# Mutating a nanobody against an Agrobacterium DUF6916 family protein

The target is a DUF6916 family protein from Agrobacterium.

Target sequence: MTLDIATIRASLLQPYVGELFQMVHSPDLAIAVQLKRCSEFPEGKMQGTPRTPFSLEFEAEDETVPPFQWGDFSFFHPDVPAIGPVHVSRILNPTAPTRALFQVVFC

Starting nanobody, numbered sequentially rather than by an antibody scheme: QVKLQESGGGLVQPGESLTLSCAVSVRGFSILLMGWYRQAPGKQREMVASIIESGSASYLDSVKGRFTVSRDNTKNTVKLQMNSLKPEDTAIYYCNALATYDDDYDYYWGQGTQVTVSS

Co-folded model of the target and the binder:
């Protein structure tokens, strides 16, 4: 089952901070990631959108991941309907520099 | 259709080993990931290990170096080799698959097998 991207909100994901997801591009590229942060940005809300913008930050469980800076991925967790495909960007991880950190933004 | 059946659980002493096995039957679906979750009494279910078709595996930090997941694509089996078992590993272990039919993904589960580690 897949969540409607237009209806997903930060509150749906907040209970799962700290839990592992599978970040999947294809049958040959799946990365186990921990949801580290779910953040809202009320100041970024665009006119005409009912949703407060938010971001999710996912940290790779393994220290080695394939070298990419961005891509389209879906996220899976047993208790959460599938999210995506969505645009994912690799960002700096100052608190755990040996582990990749991935960001998804919902506007 | 995806069906999973675990075996190999039991009662062992700390430091001993067990091998869990999972027979996987698939009809009409493509399997993206297979793996093992566990649930101890009063705790949330947690991922233990996952493995994709190419054999690339991921592990829960607390089991890294002790547990090894493997899959045999010709026999449709998934195994979890559990070494240096500790009382904290006591749980029901579930084989699982993340699978798709026509681009609709879902998780499929076995019934679970009990692993108990006591002194």
């Amino acid at each position: 089952m897949t969540l409607d991207i237009a209806t997903i909100r930060a509150s749906l994901l907040q209970p799962y901070v700290g839990e592992l997801f599978q970040m999947v591009h294809s049958p040959d590229l799946a990365i186990a990631v921990q949801l580290k942060r779910c953040s809202e940005f009320p100041e970024g809300k665009m006119q005409g959108t009912p949703r407060t913008p938010f971001s999710l930050e996912f940290e790779a469980e393994d220290e080695t991941v394939p070298p990419f800076q961005w891509g389209d991925f879906s996220f899976f967790h047993p208790d959460v309907p599938a999210i995506g495909p969505v645009h994912v960007s690799r960002i700096l991880n100052p608190t755990a520099p040996t582990r990749a950190l991935f960001q998804v933004v919902f506007c | 259709q995806v069906k999973l059946q675990e075996s190999g659980g039991g009662l062992v002493q700390p430091g001993e080993s067990l091998t869990l096995s999972c027979a996987v039957s698939v009809r009409g679906f493509s399997i993206l990931l297979m793996g093992w979750y566990r649930q101890a009494p009063g705790k949330q279910r947690e991922m233990v290990a996952s493995i994709i078709e190419s054999g690339s595996a991921s592990y829960l930090d607390s089991v890294k170096g002790r547990f090894t997941v493997s899959r045999d694509n010709t026999k449709n089996t998934v195994k979890l080799q559990m070494n240096s078992l500790k009382p904290e590993d006591t749980a029901i272990y579930y084989c699982n698959a993340l699978a798709t039919y026509d681009d609709d993904y879902d998780y499929y589960w076995g019934q679970g097998t009990q692993v108990t580690v006591s002194s």

All structures and binding effects described here are computed predictions, not measurements.

## Mutant 1: L98V

Problem: Is L98V, in the nanobody's CDR3, expected to strengthen, weaken or preserve binding?

Solution: Weaken it, by this estimate. Both leucine and valine touch target F76, but the shorter valine may fill the space beside that ring less well. Elsewhere, nanobody I52 gains contact with target P27, L29 and A30, while nanobody M47 leaves target L20. The starting design remains the current lead.

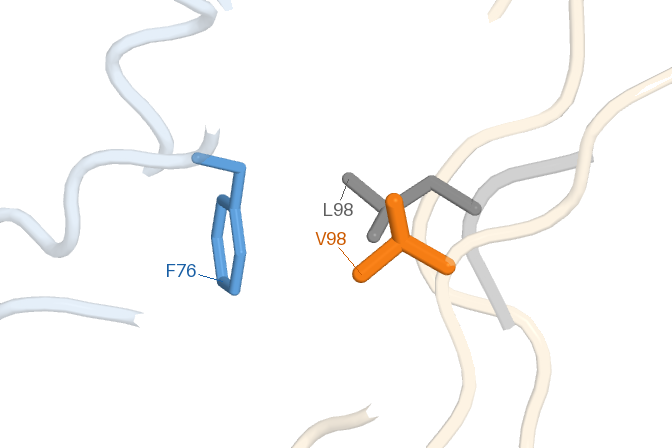
L98V beside target F76, with the old side chain gray, the new one orange and target residues blue. Only one of the repeated predictions is pictured each time, with dashes for its possible hydrogen bonds; the text counts only contacts that most of the models share.

## Mutant 2: L32N

Problem: Does L32N, in CDR1, reduce the nanobody's predicted hold on the target?

Solution: Yes, sharply. Leucine rests against target V24 and P27, whereas the asparagine mutant yields no reliable bound model. These nonpolar neighbors probably offer an amide little in return for the water it must shed. L32 stays.

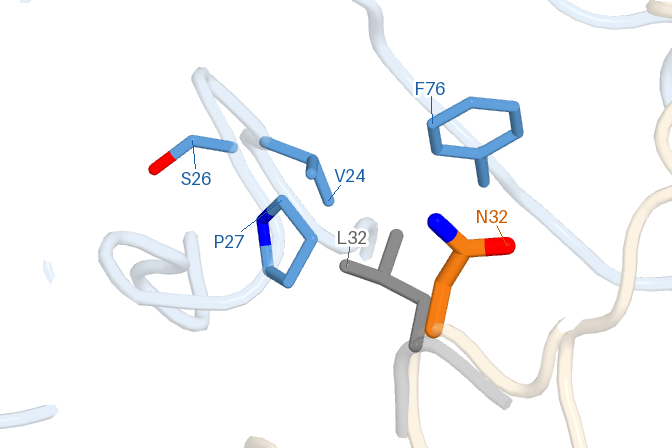
L32N with target V24, S26, P27 and F76.

## Mutant 3: Y105G and Y107P

Problem: Do Y105G and Y107P, both in CDR3, compromise predicted binding relative to the current lead?

Solution: Yes, severely. Nanobody Y105 touches target F76 and shares a backbone hydrogen bond with target M1, while Y107 lies against target F76, H77 and P78. The mutant cannot be placed with confidence. Losing both rings or disturbing the loop's backbone could be responsible, and the pair is dropped.

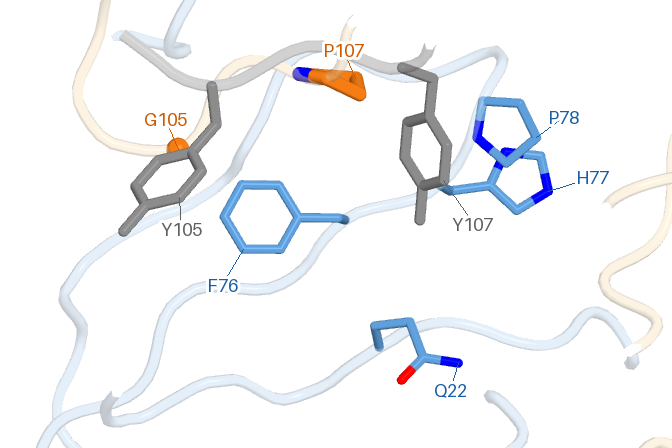
Y107P and Y105G with target Q22, F76, H77 and P78.

## Mutant 4: L33Y and Y59K

Problem: Are L33Y in CDR1 and Y59K in CDR2 likely to strengthen, weaken or preserve binding?

Solution: The prediction is weaker binding. Tyrosine keeps leucine's contact with target Q22, but nanobody S50 loses its hydrogen bond to that residue. Y59 only grazes target E61 and D62, and lysine grazes E61 without forming a salt bridge. The larger ring at 33 may disturb Q22, though either mutation could be responsible. Neither is kept.

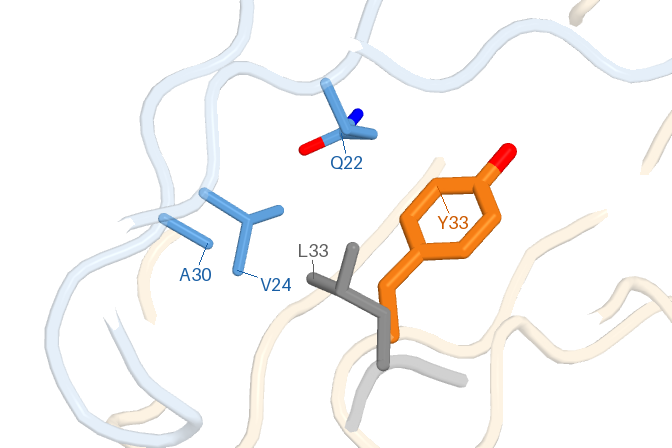
L33Y with target Q22, V24 and A30.

## Mutant 5: L33D and Y107N

Problem: Do L33D in CDR1 and Y107N in CDR3 loosen the modelled hold on the target?

Solution: Yes, greatly. The current lead sets L33 against target Q22 and Y107 against target F76, H77 and P78, while the mutant has no trustworthy bound arrangement. Small polar groups plausibly cover these surfaces poorly, but the two effects cannot be separated. Both mutations are discarded.

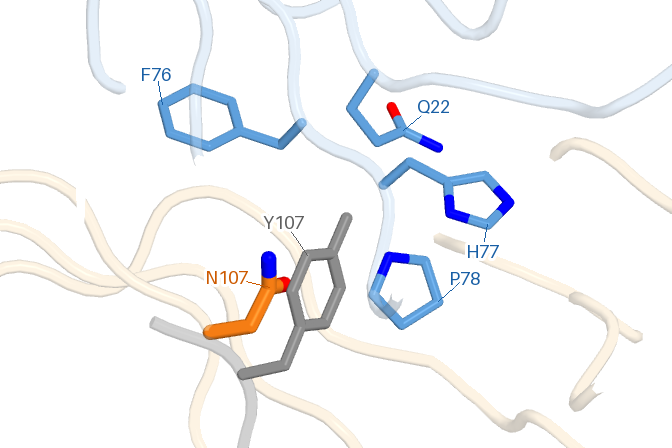
Y107N with target Q22, F76, H77 and P78.

## Mutant 6: S54G and S56M

Problem: Do S54G and S56M, both in CDR2, compromise predicted binding?

Solution: No, they improve it. Neither serine engages the target consistently. G54 now forms a backbone hydrogen bond with target P27, and M56 reaches target L29, A30 and P66. Nanobody I52 and E53 also meet P27, although L32 leaves target V24 and K64 loses its bond to the backbone of target E61.

Glycine's flexibility may let the loop approach while methionine covers a nonpolar patch. The credit belongs to the pair, and this mutant becomes the current lead.

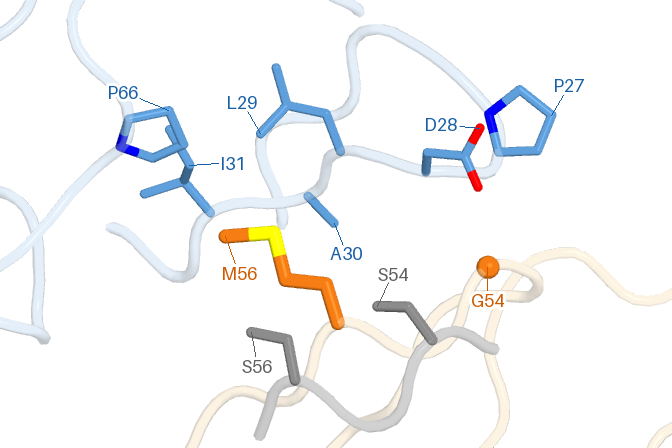
S56M and S54G with target P27, D28, L29, A30, I31 and P66.

## Mutant 7: E53D and M56V

Problem: Should E53D and M56V, in CDR2, strengthen, weaken or preserve binding?

Solution: They weaken it greatly, by this estimate. E53 touches target P27 and M56 touches target L29, A30 and P66, but neither shorter replacement keeps a lasting contact. The bond from nanobody G54 to P27 also disappears. The loop seems to need more reach than this pair provides, so the current lead stands.

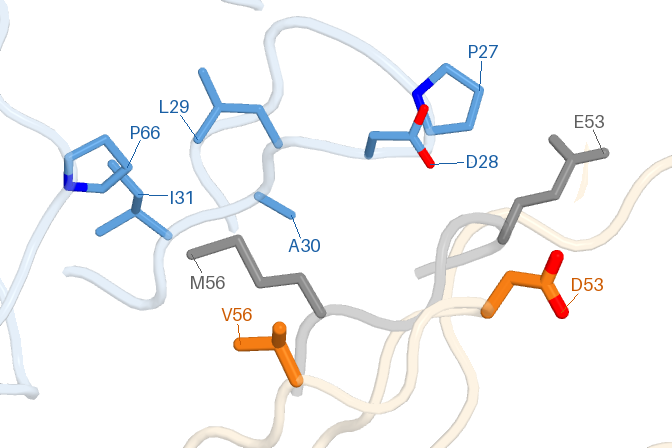
M56V and E53D with target P27, D28, L29, A30, I31 and P66.

## Mutant 8: M56V and D104M

Problem: Do M56V in CDR2 and D104M in CDR3 reduce the predicted hold?

Solution: Yes, by a wide margin. Valine again loses methionine's contacts with target L29, A30 and P66. M104 lacks aspartate's hydrogen bond to the backbone of target M1, and nanobody D106 loses its bond there too. M56V is common to two large setbacks, which casts suspicion on it without isolating it. The pair is dropped.

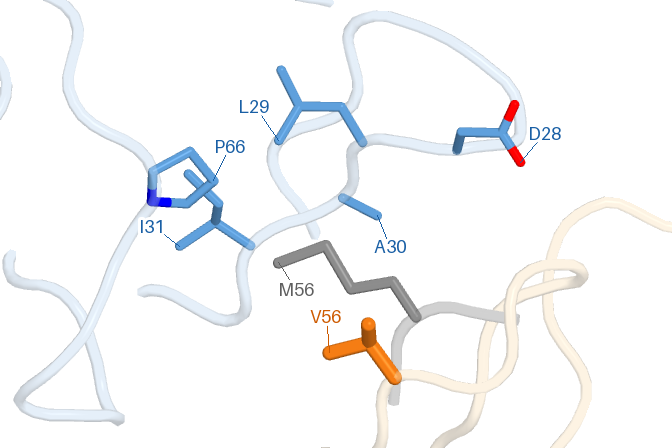
M56V with target D28, L29, A30, I31 and P66.

## Mutant 9: D104Q

Problem: Does D104Q, in CDR3, compromise predicted binding relative to the current lead?

Solution: No, it roughly matches it. Aspartate's hydrogen bond to the backbone of target M1 gives way to a glancing touch, while nanobody K64 regains its bond to target E61. A bond to a chain end, often mobile and exposed to water, may be worth little. D104 stays.

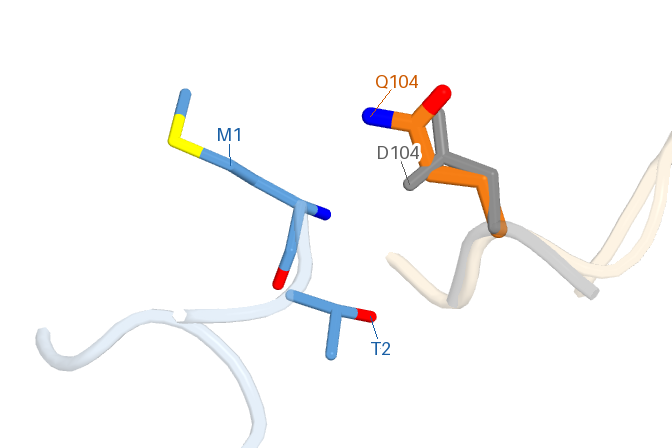
D104Q with target M1 and T2.

## Mutant 10: L98F

Problem: Is L98F, in CDR3, expected to strengthen, weaken or preserve binding?

Solution: It is expected to weaken it greatly. Leucine sits against target F76, but with phenylalanine no dependable complex emerges. Aromatic rings can pair well when there is room, and this site may lack it. L98 stays.

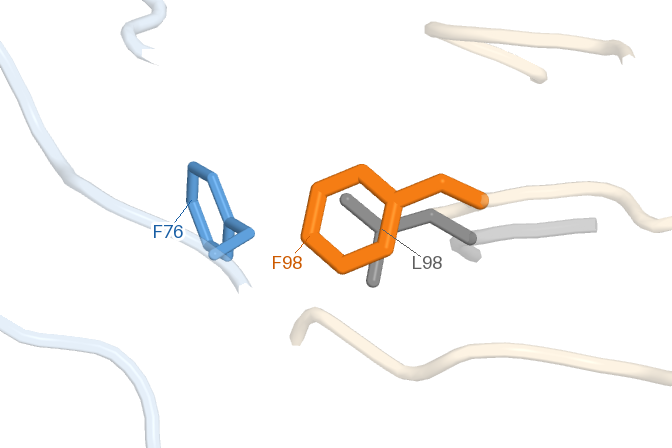
L98F beside target F76.

## Mutant 11: S50F and S58N

Problem: Do S50F and S58N, both in CDR2, reduce the modelled hold on the target?

Solution: No, the hold becomes firmer. F50 trades serine's hydrogen bond to target Q22 for contact across target Q22, A30, I31 and A32. Where S58 only brushes those residues, N58 hydrogen-bonds to the backbone of A30 and A32 and rests against I31 and A32. Target Q22 also gains a hydrogen bond from nanobody Y107 and contact with M47.

A ring covering the strand's surface and an amide satisfying its backbone plausibly complement each other, though neither is tested alone. This mutant becomes the current lead.

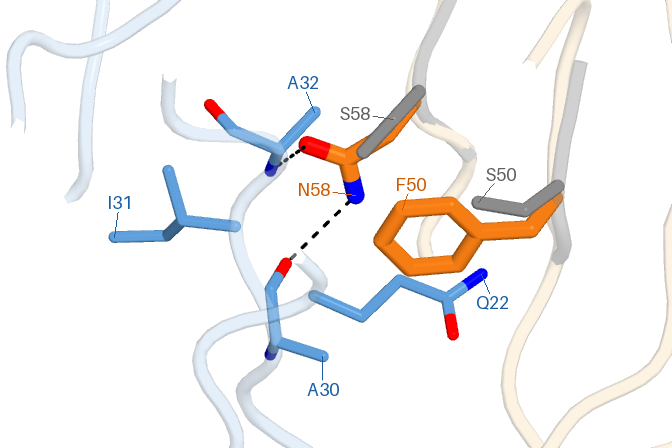
S58N and S50F with target Q22, A30, I31 and A32.

## Mutant 12: I52G and Y105N

Problem: Do I52G in CDR2 and Y105N in CDR3 compromise predicted binding?

Solution: No, it stays about level. I52 spans target P27 through A30, whereas glycine only skims P27. N105 still touches target F76 but loses tyrosine's backbone bond to target M1. Meanwhile nanobody E53 takes over G54's backbone bond to P27, and nanobody L33 reaches A30, so rearrangement may offset the losses. The current lead is unchanged.

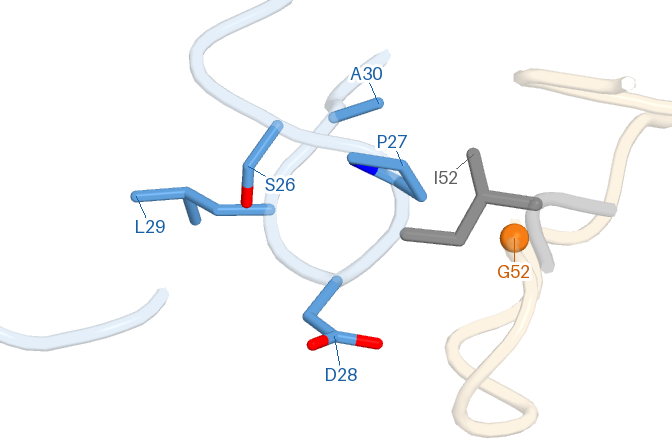
I52G with target S26, P27, D28, L29 and A30.

## Mutant 13: L98W

Problem: Is L98W, in CDR3, likely to strengthen, weaken or preserve binding?

Solution: The prediction is far weaker binding. Leucine's contact with target F76 gives way to a complex too uncertain to interpret. Together with L98F, this suggests that the space cannot accept an aromatic side chain. L98 is retained.

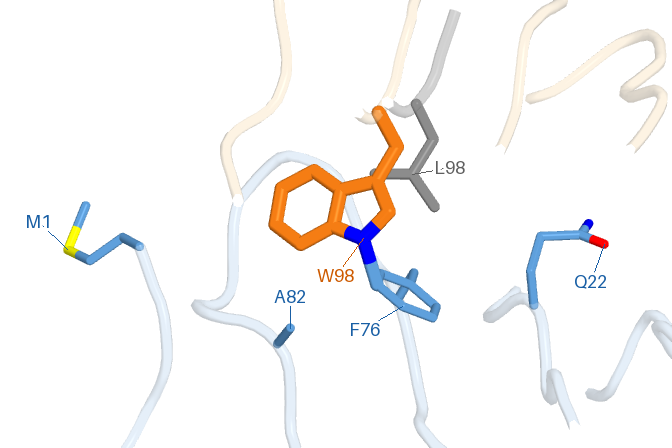
L98W with target M1, Q22, F76 and A82.

## Mutant 14: D104F

Problem: Does D104F, in CDR3, loosen the predicted hold?

Solution: No, the hold is essentially unaffected. In the current lead, D104 touches target M1 and hydrogen-bonds to the backbone of M1 and T2. Phenylalanine keeps none of this. As with D104Q, those bonds appear dispensable, but the mutation offers no gain and is not adopted.

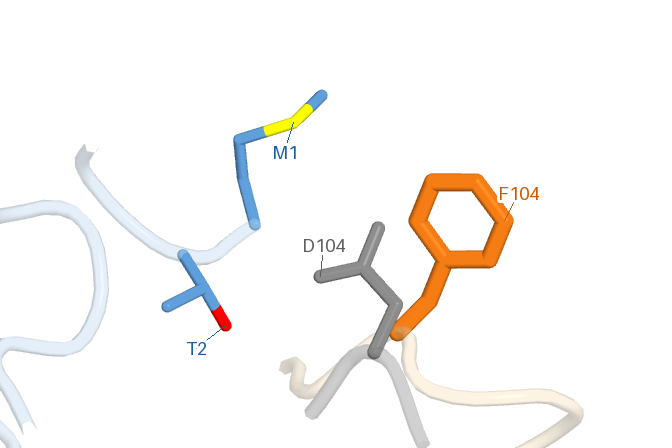
D104F with target M1 and T2.

## Mutant 15: L98I

Problem: Does L98I, in CDR3, compromise predicted binding relative to the current lead?

Solution: No, the two are about equal. Isoleucine keeps the contact with target F76, although nanobody Y107 no longer rests against target Q22. Set beside valine and the aromatics, this suggests that leucine's volume matters more than its exact branching. L98 stays.

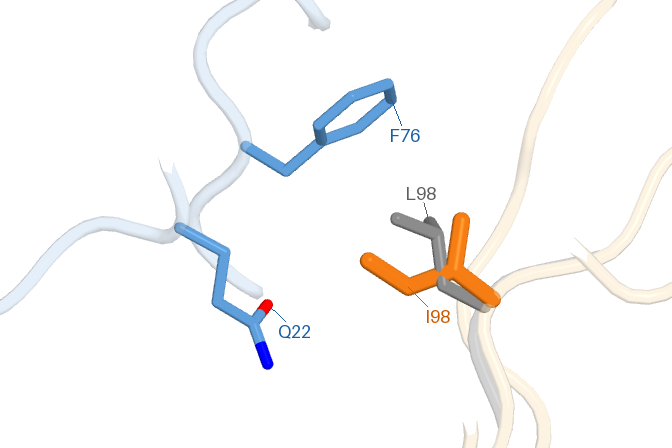
L98I with target Q22 and F76.

## Mutant 16: L33I

Problem: Should L33I, in CDR1, strengthen, weaken or preserve binding?

Solution: It strengthens it, by this estimate. Both side chains lie against target Q22, so the contacts do not explain the gain. Isoleucine branches closer to the backbone and may fit or steady this position better. The mutant becomes the current lead.

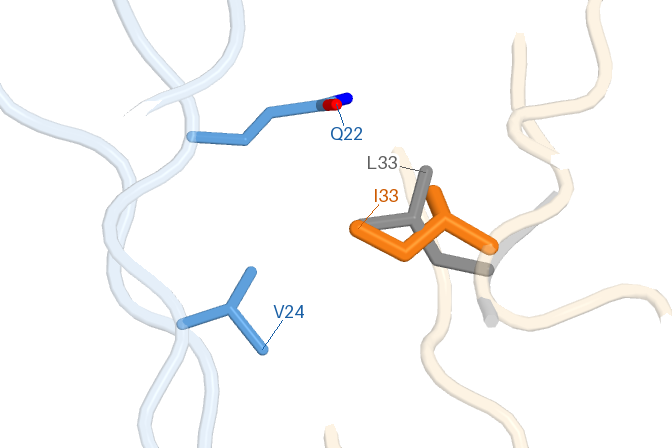
L33I with target Q22 and V24.

## Mutant 17: I52S and L98Q

Problem: Do I52S in CDR2 and L98Q in CDR3 reduce the modelled hold?

Solution: Yes, drastically. Serine replaces isoleucine's contacts with target P27, D28 and A30 with a hydrogen bond to the P27 backbone. Glutamine, like leucine, touches target F76, while nanobody L32 leaves P27. Since glycine is tolerated at 52 in mutant 12, a polar amide against F76 is a plausible cause, though not an isolated one. Neither mutation is kept.

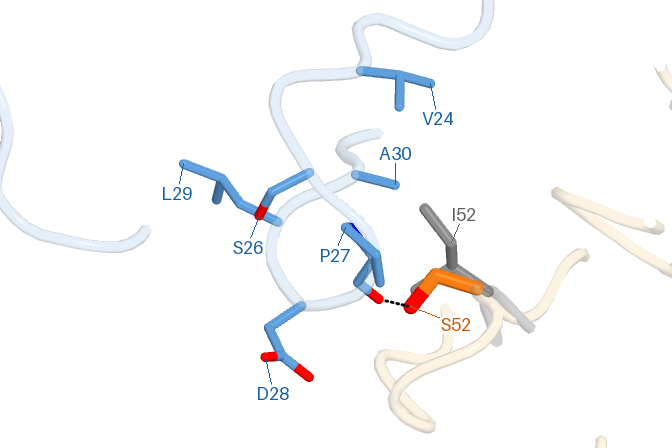
I52S with target V24, S26, P27, D28, L29 and A30.

## Mutant 18: Y107F

Problem: Does Y107F, in CDR3, compromise predicted binding?

Solution: No, it comes out about the same. Phenylalanine loses tyrosine's hydrogen bonds to target Q22 and the F76 backbone, yet still covers target Q22, F76, H77 and P78. Nanobody D104 and Y105 also lose their bonds to target M1. The ring appears to matter more than the hydroxyl. The current lead keeps Y107.

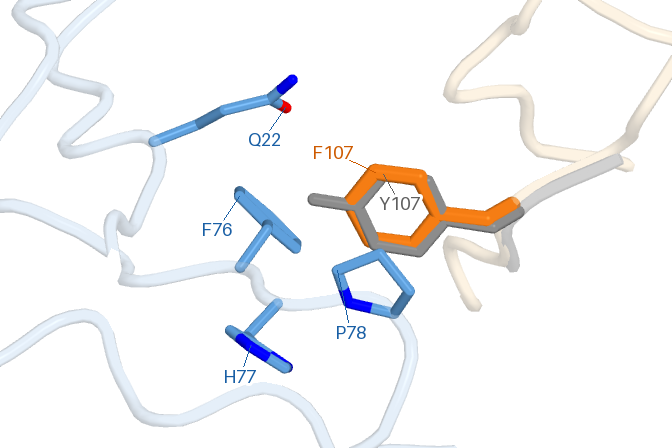
Y107F with target Q22, F76, H77 and P78.

## Mutant 19: F50S and I52A

Problem: Are F50S and I52A, both in CDR2, expected to strengthen, weaken or preserve binding?

Solution: They weaken it greatly, by this estimate. Serine recovers its hydrogen bond to target Q22 but gives up the ring's coverage of Q22, A30 and A32. Alanine only brushes target P27 and A30 and loses isoleucine's contact with target D28. Shrinking both side chains probably leaves this surface underfilled, and mutant 12 hints that losing F50 matters more. The pair is dropped.

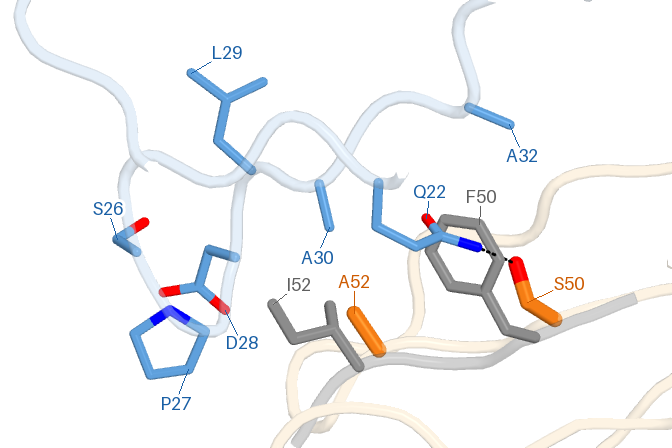
I52A and F50S with target Q22, S26, P27, D28, L29, A30 and A32.

## The final design

The best design is mutant 16, carrying L33I, S50F, S54G, S56M and S58N. Its interface is modelled with confidence, and it is predicted to bind far better than the starting nanobody.

Final sequence: QVKLQESGGGLVQPGESLTLSCAVSVRGFSILIMGWYRQAPGKQREMVAFIIEGGMANYLDSVKGRFTVSRDNTKNTVKLQMNSLKPEDTAIYYCNALATYDDDYDYYWGQGTQVTVSS

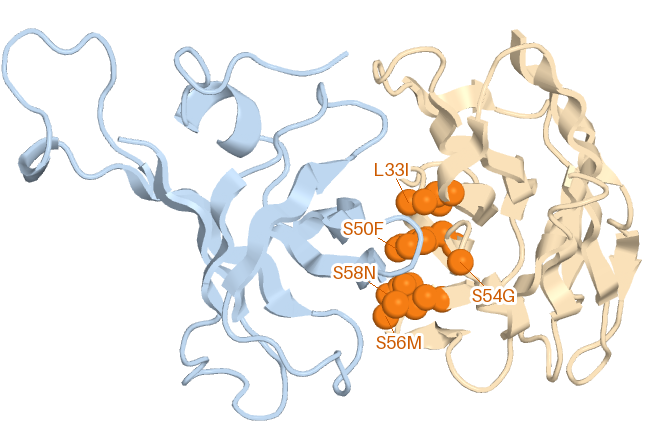
The whole final complex, with the target pale blue, the nanobody pale orange and side chains that differ from the start as orange spheres.

## What this target wants from a binder

Along target P27 to A32 and nearby Q22, the predictions favor nonpolar coverage combined with hydrogen bonds to the backbone. In the nanobody, that means an aromatic at 50, glycine at 54, a long hydrophobic side chain at 56 and an amide at 58, with the caution that these gains come in pairs. In CDR1 they favor leucine at 32, against target P27, and isoleucine at 33, against target Q22.

Around target F76 to P78, they favor leucine or isoleucine at nanobody position 98 and an aromatic ring at 107, with or without a hydroxyl. Nanobody Y37 and W109 also meet target P78, and nanobody R45, D61 and K64 form salt bridges with target D79, R99 and D62 respectively, though none of these is tested by mutation. Nanobody position 104 is permissive, and bonds to the target's N-terminus seem to add little.

The predictions argue against asparagine at nanobody position 32 and against valine or aromatics at 98. Less certainly, because the evidence comes from paired mutations, they discourage shortening 56, shrinking 50 and 52 together, placing a polar side chain at 98, putting tyrosine or aspartate at 33, and removing the ring at 107.